# A helical minibinder against a cytochrome c5 family protein

The starting design is a 93-residue helical minibinder that rests its second helix across a cytochrome c5 family protein from Burkholderiales, with its first helix supporting one edge.

Target: MTKTQSRPSISPQSITAFSPFWCGVTLAALSALTACQQPAEPGPQDEARAEQLRPQSAALAEKYERSCMVCHSRIAANAPLTGFAPAWKARLEKGMETLVRNAQQGLGSMPPGGQCADCTTEELRALVVFMAHDH

Starting design: FYINLDKLKDPEEILKAAKIMEKYLEKLIKEIKKEKDKEDEYQELQKAYITVLYIIRDYKYGKFKNKKEIKDTIQQLKSVQKVIKKFSKLLED

Predicted starting complex, target first:
């Protein structure tokens, strides 16, 4: 009767031949072990959250909406997003006084005062604390 | 990319042009980030984007009350359009 001697066991080859591309997998495992932590990238959900967050003070919220929020709620503006703690971590390591001074004097594409001409230094400090806090 | 900015007169038309530029600049910024050694270009696009964001904010808070403000804003949009045209090839294809 038949002698279908062909072995249909074309076994699924082990993935050994493609091991060169598994560097991505090993890099992921090594990332868990590395001493260097890469900054997390914000996504659309982080942007939506930044657009919703407000200081609890109504007066401070009004100033925030006209100034800091213009850039700190938009990923494409390349400002650390409000409420997105990973973007603020390295900045906070420089100290809060440095962050407030940078806000007052301007830094890179951030204008002096963050465009809040009527913010006091204490209000700027409160806004920096608000934006950097993980809500 | 082209908007005839010399024909804009109403604040609402200025807002509409600014919002079109906002979305186009977001796409350009996303594409330029894929390129290496283009930090100056990235900053140029970001400055244009931030300018557009401020125009949209100013409309929301009742700006454009006089001809001077409208004229100055149209000049800002002309400068932004020049930046957009400089990089528009990033979005071809």
């Amino acid at each position: 009767m038949t002698k279908t001697q062909s072995r249909p066991s074309i076994s699924p080859q082990s993935i050994t031949a493609f091991s060169p591309f598994w560097c991505g997998v090993t890099l992921a495992a090594l990332s868990a072990l590395t001493a260097c932590q890469q900054p997390a990238e914000p996504g659309p959900q982080d942007e939506a959250r930044a657009e919703q967050l407000r200081p609890q003070s109504a007066a401070l919220a009004e100033k925030y909406e006209r100034s800091c929020m213009v850039c700190h709620s938009r990923i494409a503006a390349n400002a650390p997003l409000t409420g997105f703690a990973p973007a603020w971590k390295a900045r906070l390591e420089k100290g809060m006084e440095t962050l407030v001074r940078n806000a007052q004097q301007g830094l890179g594409s951030m204008p002096p005062g963050g465009q809040c001409a009527d913010c006091t230094t204490e209000e700027l400090r409160a806004l920096v604390v608000f934006m950097a806090h993980d809500h | 990319f082209y908007i005839n900015l010399d024909k804009l007169k109403d604040p609402e038309e200025i807002l509409k042009a600014a919002k079109i530029m906002e979305k186009y600049l977001e796409k350009l910024i996303k594409e330029i980030k894929k390129e290496k050694d283009k930090e100056d270009e990235y900053q140029e696009l970001q400055k244009a984007y931030i300018t557009v964001l401020y125009i949209i904010r100013d409309y929301k808070y009742g700006k454009f009350k006089n001809k001077k403000e409208i004229k100055d804003t149209i000049q800002q949009l002309k400068s932004v359009q020049k930046v957009i045209k400089k990089f528009s090839k990033l979005l071809e294809d």

From the first helix, binder Glu22 and Glu26 form salt bridges with target Arg74, while Ile29 meets target Ala76. Along the second, binder Tyr42 and Gln46 lie against target Asn78, and Tyr49, Ile50, Leu53 and Tyr54 cover a patch that includes target Val70, Cys71, Ala76 and Ala77. Binder Arg57 and Tyr61 finish the row at target Arg66.

All structures here are predicted, and all outcomes are computed from their interfaces rather than measured.

## Around target Arg74 and Val70

The first variant, E26R/Y54S, is a far poorer predicted binder than the start. Arginine replaces an acid paired with target Arg74 and only grazes Ala76. Serine is too short to cover target Val70 and Gln115 as the tyrosine ring does. Either loss could contribute.

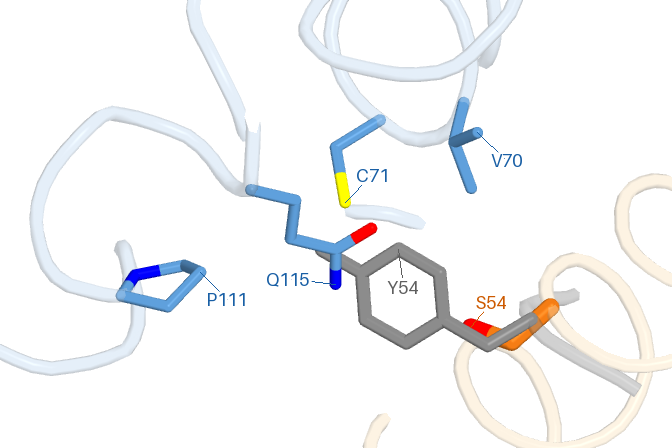
Y54S beside target Val70, Cys71, Pro111 and Gln115, with the old side chain gray, the new one orange and target residues blue. Dashes in these pictures mark polar contacts in a single prediction; the discussion ignores those that don't recur across predictions.

K47H/Y54F performs about as well as the start in silico and is not kept. Binder position 47 makes no lasting contact either way. Phenylalanine still rests on target Val70 and Gln115, suggesting that the hydroxyl at position 54 is dispensable.

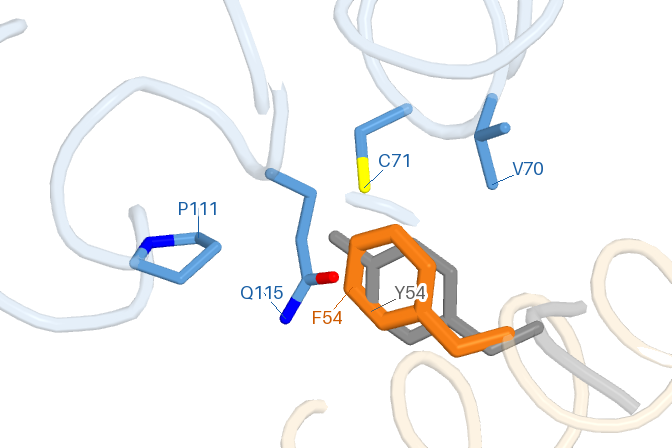
Y54F with target Val70, Cys71, Pro111 and Gln115.

E26R/Y49F/R57I/Y61F is greatly inferior by the score, and no reliable binding arrangement emerges. The swaps remove an acid facing target Arg74, the Tyr49 hydroxyl bonded to that same arginine, and binder Arg57's hydrogen bonds to target Gln115 and the Arg66 backbone. Their effects cannot be separated.

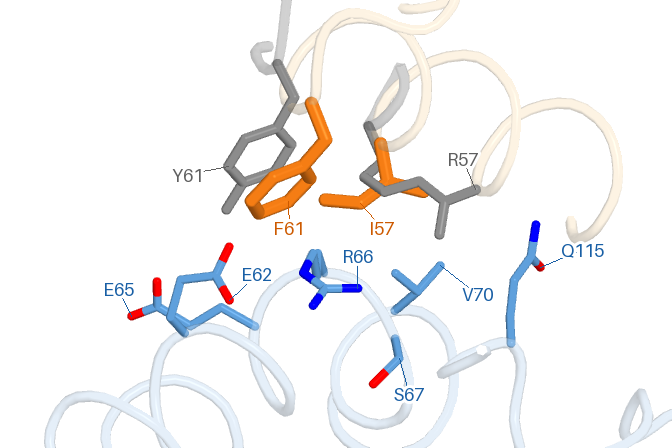
R57I and Y61F near target Arg66, Val70 and Gln115.

With Y42F/I50V, the score is essentially level, so the start remains the best design so far. Phenylalanine keeps the contact with target Asn78, while valine holds Cys71 and also touches Ala77. Both sites appear to tolerate modest trimming.

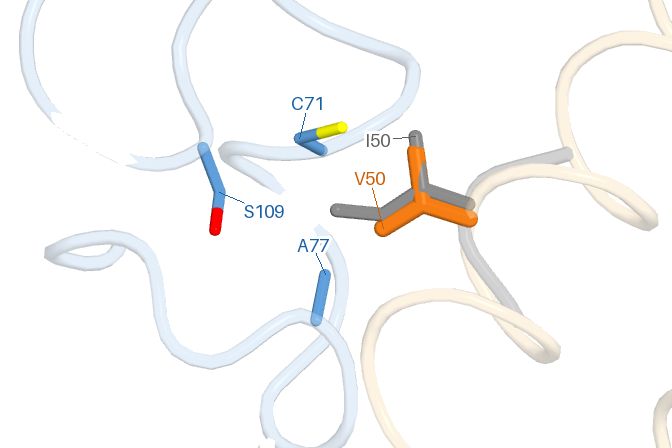
I50V with target Cys71, Ala77 and Ser109.

E22S/E26T/Y54R/R57L underperforms heavily in silico, and the model cannot place it with confidence. It gives up the acids facing target Arg74, puts a charge where a ring covered Val70, and leaves binder position 57 without side-chain hydrogen bonds.

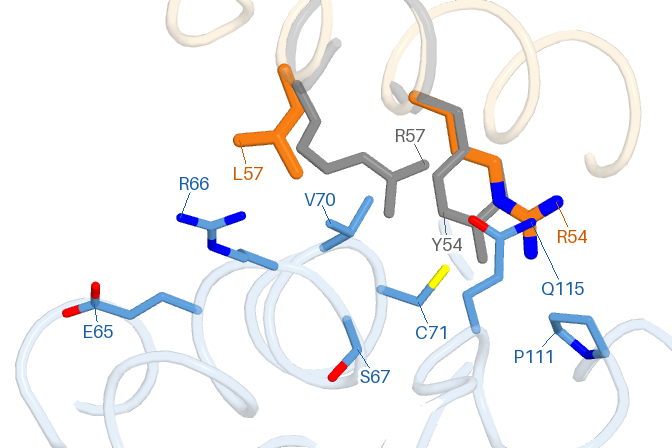
R57L and Y54R laid onto the earlier design's pose, near target Arg66, Val70 and Gln115.

E26D/I29V/Y54G/R57L is a much poorer predicted binder, again with no trustworthy placement. Every swap shortens a contacting side chain. Glycine plausibly leaves target Val70 uncovered and loosens the binder's helix, and leucine cannot reproduce arginine's polar contacts.

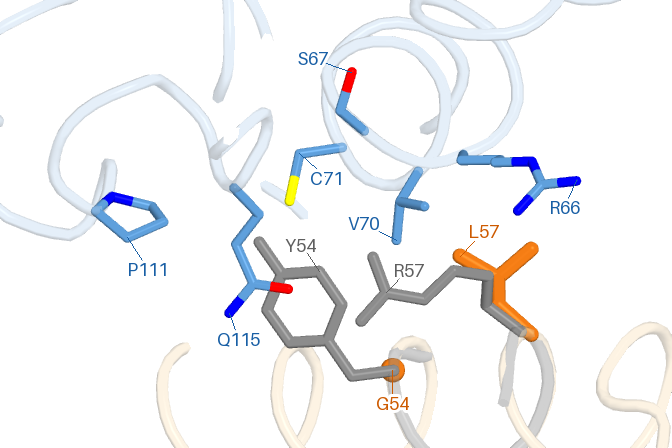
R57L and Y54G laid onto the earlier design's pose, near target Arg66, Val70 and Gln115.

E22D/Y49H/L53E/Y54L is inferior to the start by the score. The binder shifts, and although its new His49 and Glu53 both engage target Arg74, positions 22 and 26 let go of it. Nonpolar contact thins around target Val70, Ala76 and Ala77, and new hydrogen bonds elsewhere do not seem to compensate.

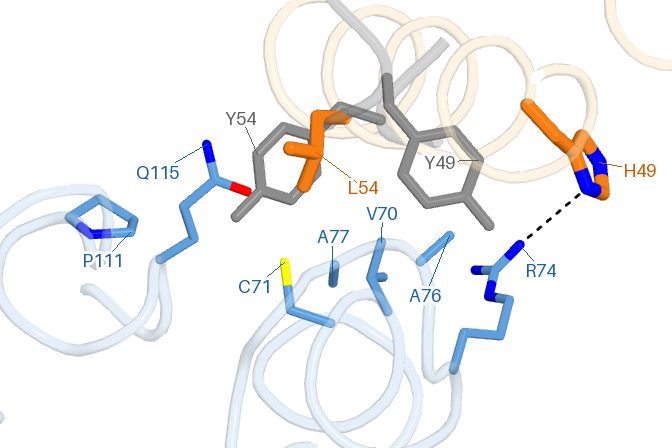
Y54L and Y49H with target Val70, Arg74, Ala76 and Ala77.

## The loop around target Asn78

Q46I/S79A outperforms the start in silico and becomes the best design so far. Isoleucine lies against target Asn78 just as glutamine does, and binder position 79, in the third helix, stays clear of the target. A more hydrophobic contact or a steadier helix could help, but the contacts do not settle the matter.

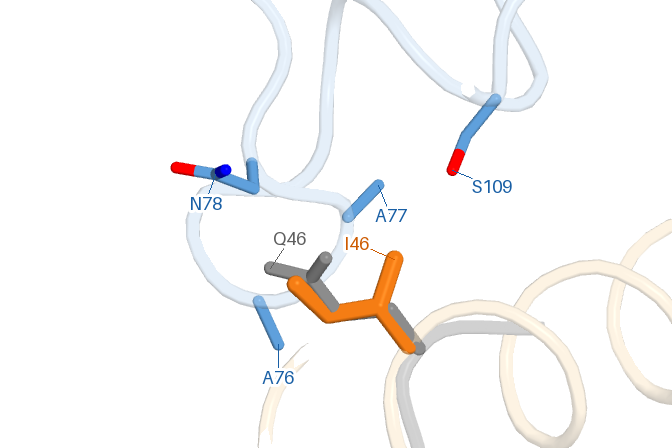
Q46I with target Ala76, Ala77, Asn78 and Ser109.

Built on that design, Y49F/I50Y/Y54S is a far poorer predicted binder. The bulky Tyr50 reaches target Ser109 and hydrogen-bonds to the Ala77 backbone, but binder Ile29 and Ile46 lose their partners. Phe49 cannot hydrogen-bond to target Arg74, and Ser54 again scarcely reaches Val70. Added contact at one site can come with losses all around it.

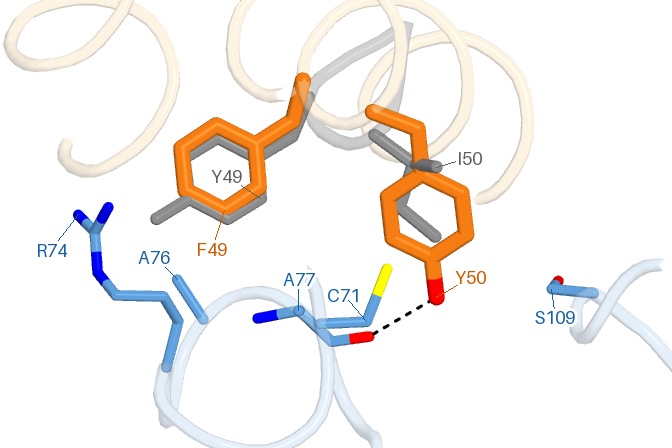
Y49F and I50Y with target Cys71, Arg74, Ala77 and Ser109.

E22N/I46D underperforms by a wide margin in silico. Neutral asparagine only brushes target Arg74, and binder Tyr49 loses its hydrogen bond there too. Aspartate trades contact with target Asn78 for a hydrogen bond to Ser109, which may not repay the cost of shielding a charge from water.

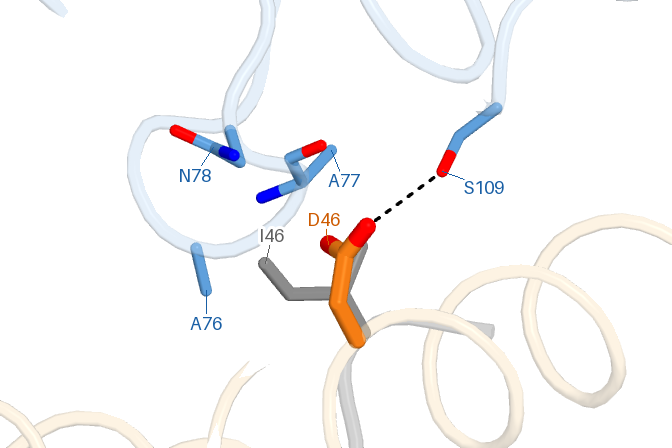
I46D with target Ala76, Ala77, Asn78 and Ser109.

## The aromatic face of the second helix

K30Y/Y42F/Y54F is superior by the score and is carried forward. Phe54 adds target Cys71 and Pro111 to its contacts with Val70 and Gln115, and binder Ile50 reaches Ser109. Phe42 stays against target Asn78 without tyrosine's hydrogen bond, binder Ile29 leaves Ala76, and Tyr30 has no stable target partner. Broader nonpolar contact is a plausible cause, but each phenylalanine swap appeared earlier in a variant with no gain, so neither earns the credit alone.

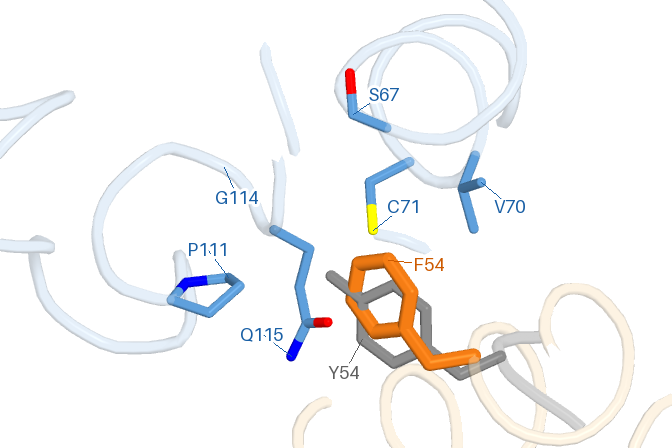
Y54F with target Val70, Cys71, Pro111 and Gln115.

K16R/Y49F/T51V/K82E is a better predicted binder and takes over as the best design so far. Of the swapped positions, only 49 consistently touches the target. Its ring now lies against target Arg74 instead of hydrogen-bonding to it, while still covering Ala76 and Ala77. Binder Ile29 regains Ala76, although Glu26 comes close to the like charge of target Glu47. The other swaps may contribute through the binder's own fold.

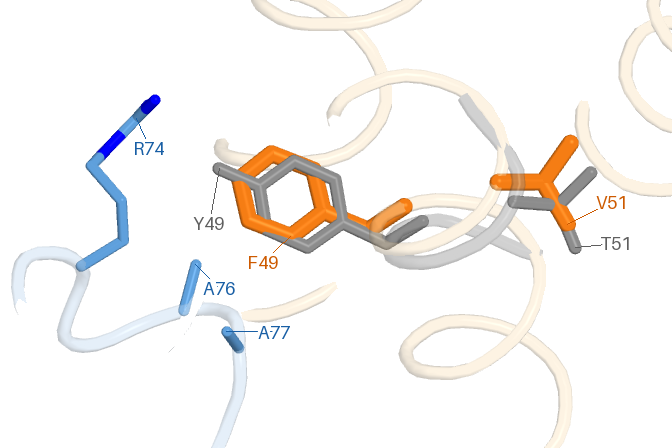
Y49F and T51V with target Arg74, Ala76 and Ala77.

F49Y/N66T/Q76D underperforms that design in silico. The restored hydroxyl hydrogen-bonds to target Arg74 in place of the ring contact, and binder positions 66 and 76 make no steady contact. Regaining a hydrogen bond, and even easing the approach to target Glu47, does not ensure a gain.

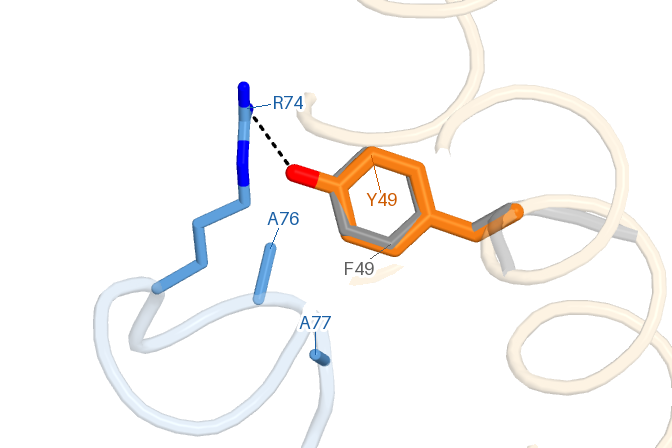
F49Y with target Arg74, Ala76 and Ala77, the old binder laid onto the new pose.

F49W/F54W/Y61K is a much poorer predicted binder, and its position on the target is uncertain. Tryptophans may be too large for the surfaces the phenylalanines cover, and lysine puts a positive charge where tyrosine met target Arg66.

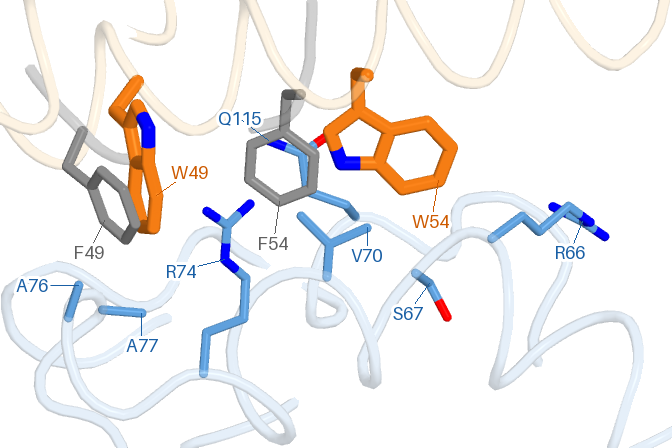
F54W and F49W near target Val70, Arg74, Ala76 and Ala77.

F49Y/Q76D is inferior by the score. Tyr49 keeps target Ala76 and Ala77 but no longer engages Arg74. The pose moves, and binder Asp76 forms a salt bridge with Arg7 near the target's N-terminus. This decline without N66T points to the remaining pair, and is consistent with a preference for Phe49 without isolating it.

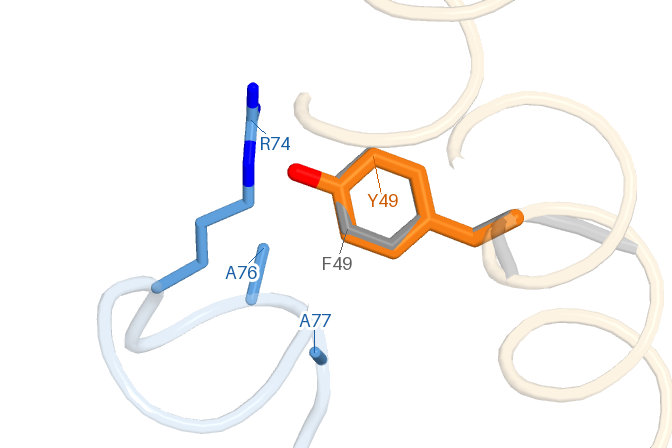
F49Y with target Arg74, Ala76 and Ala77, the old binder laid onto the new pose.

## From target Arg66 back to Arg74

E22D/R57Y underperforms sharply in silico. Aspartate preserves the salt bridge with target Arg74. Tyrosine retains only Val70, losing the hydrogen bonds to target Gln115 and the Arg66 backbone, and binder Phe54 slips off Pro111. Position 57 is therefore the likelier cause.

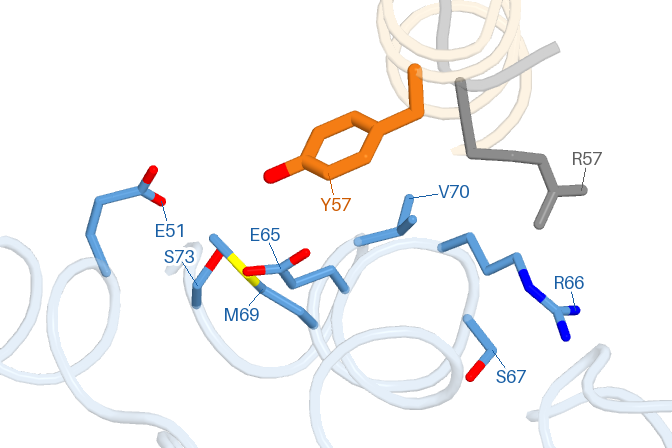
R57Y with target Glu65, Arg66, Ser67 and Val70.

E22N/I50L/L53Y/Y61F is far inferior by the score and yields no dependable pose. Asparagine removes a charge facing target Arg74, and tyrosine may crowd the place where leucine fits against Val70 and Arg74, though both explanations are tentative.

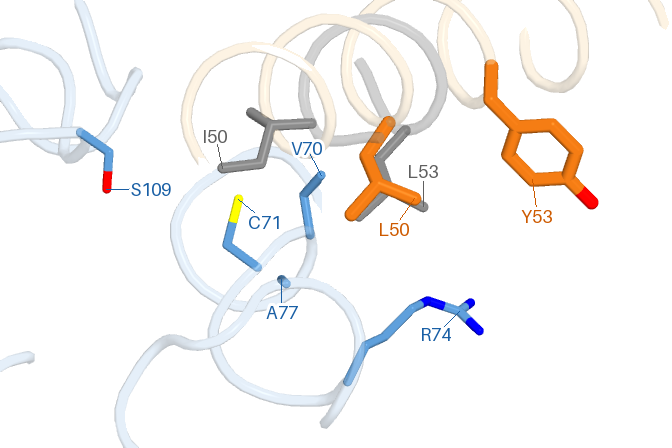
I50L and L53Y near target Val70, Cys71, Arg74 and Ala77.

L53D/Y61W is a far poorer predicted binder. Aspartate gains a salt bridge with target Arg74 but abandons Val70, much as glutamate did here earlier. Tryptophan spreads from target Arg66 onto Glu62 and Glu65, while binder Phe54 loses Pro111 and Arg57 loses its hydrogen bond to Gln115. The new contacts seem a poor exchange for the old.

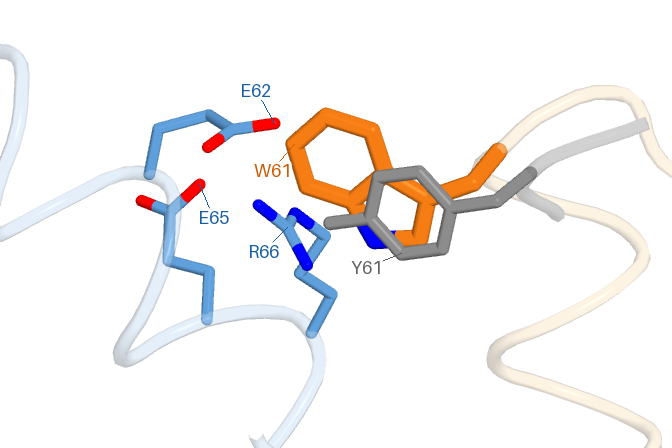
Y61W with target Glu62, Glu65 and Arg66.

## What the target favors

The best design overall combines Q46I/S79A, K30Y/Y42F/Y54F and K16R/Y49F/T51V/K82E. It is a far better predicted binder than the start, with a confidently modelled interface.

Final design: FYINLDKLKDPEEILRAAKIMEKYLEKLIYEIKKEKDKEDEFQELIKAFIVVLFIIRDYKYGKFKNKKEIKDTIQQLKAVQEVIKKFSKLLED

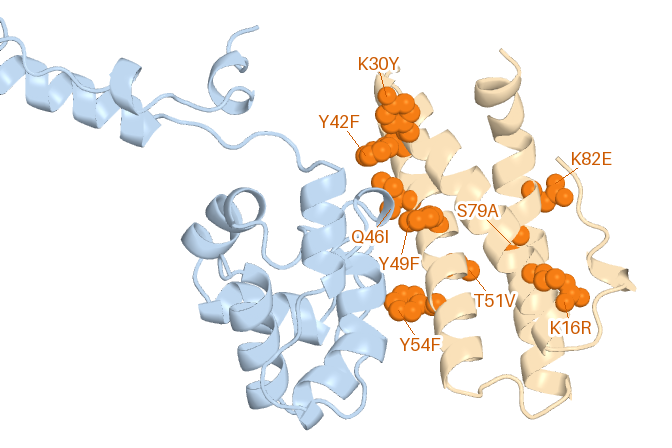
The final complex, with the target pale blue, the binder pale orange and side chains that differ from the start as orange spheres.

The predictions favor a nonpolar strip on the binder's second helix. Phe42 and Ile46 meet target Asn78, Phe49 covers Arg74, Ala76 and Ala77, and isoleucine or valine at 50 meets Cys71. Binder Leu53 bridges target Val70 and Arg74, and Phe54 spans Val70, Cys71, Pro111 and Gln115. Ile29 supports the strip from the first helix at target Ala76.

Polar anchors flank this strip: binder Glu22 and Glu26 pair with target Arg74, and binder Arg57 hydrogen-bonds to Gln115 and the Arg66 backbone, with Tyr61 alongside.

The predictions disfavor variants that neutralize or reverse those acids, replace Arg57, shrink position 54, put an acid at 46 or 53, or force larger rings into the strip. Because the swaps came in groups, these preferences are inferences, but they point toward close-fitting hydrophobic side chains between retained charged anchors.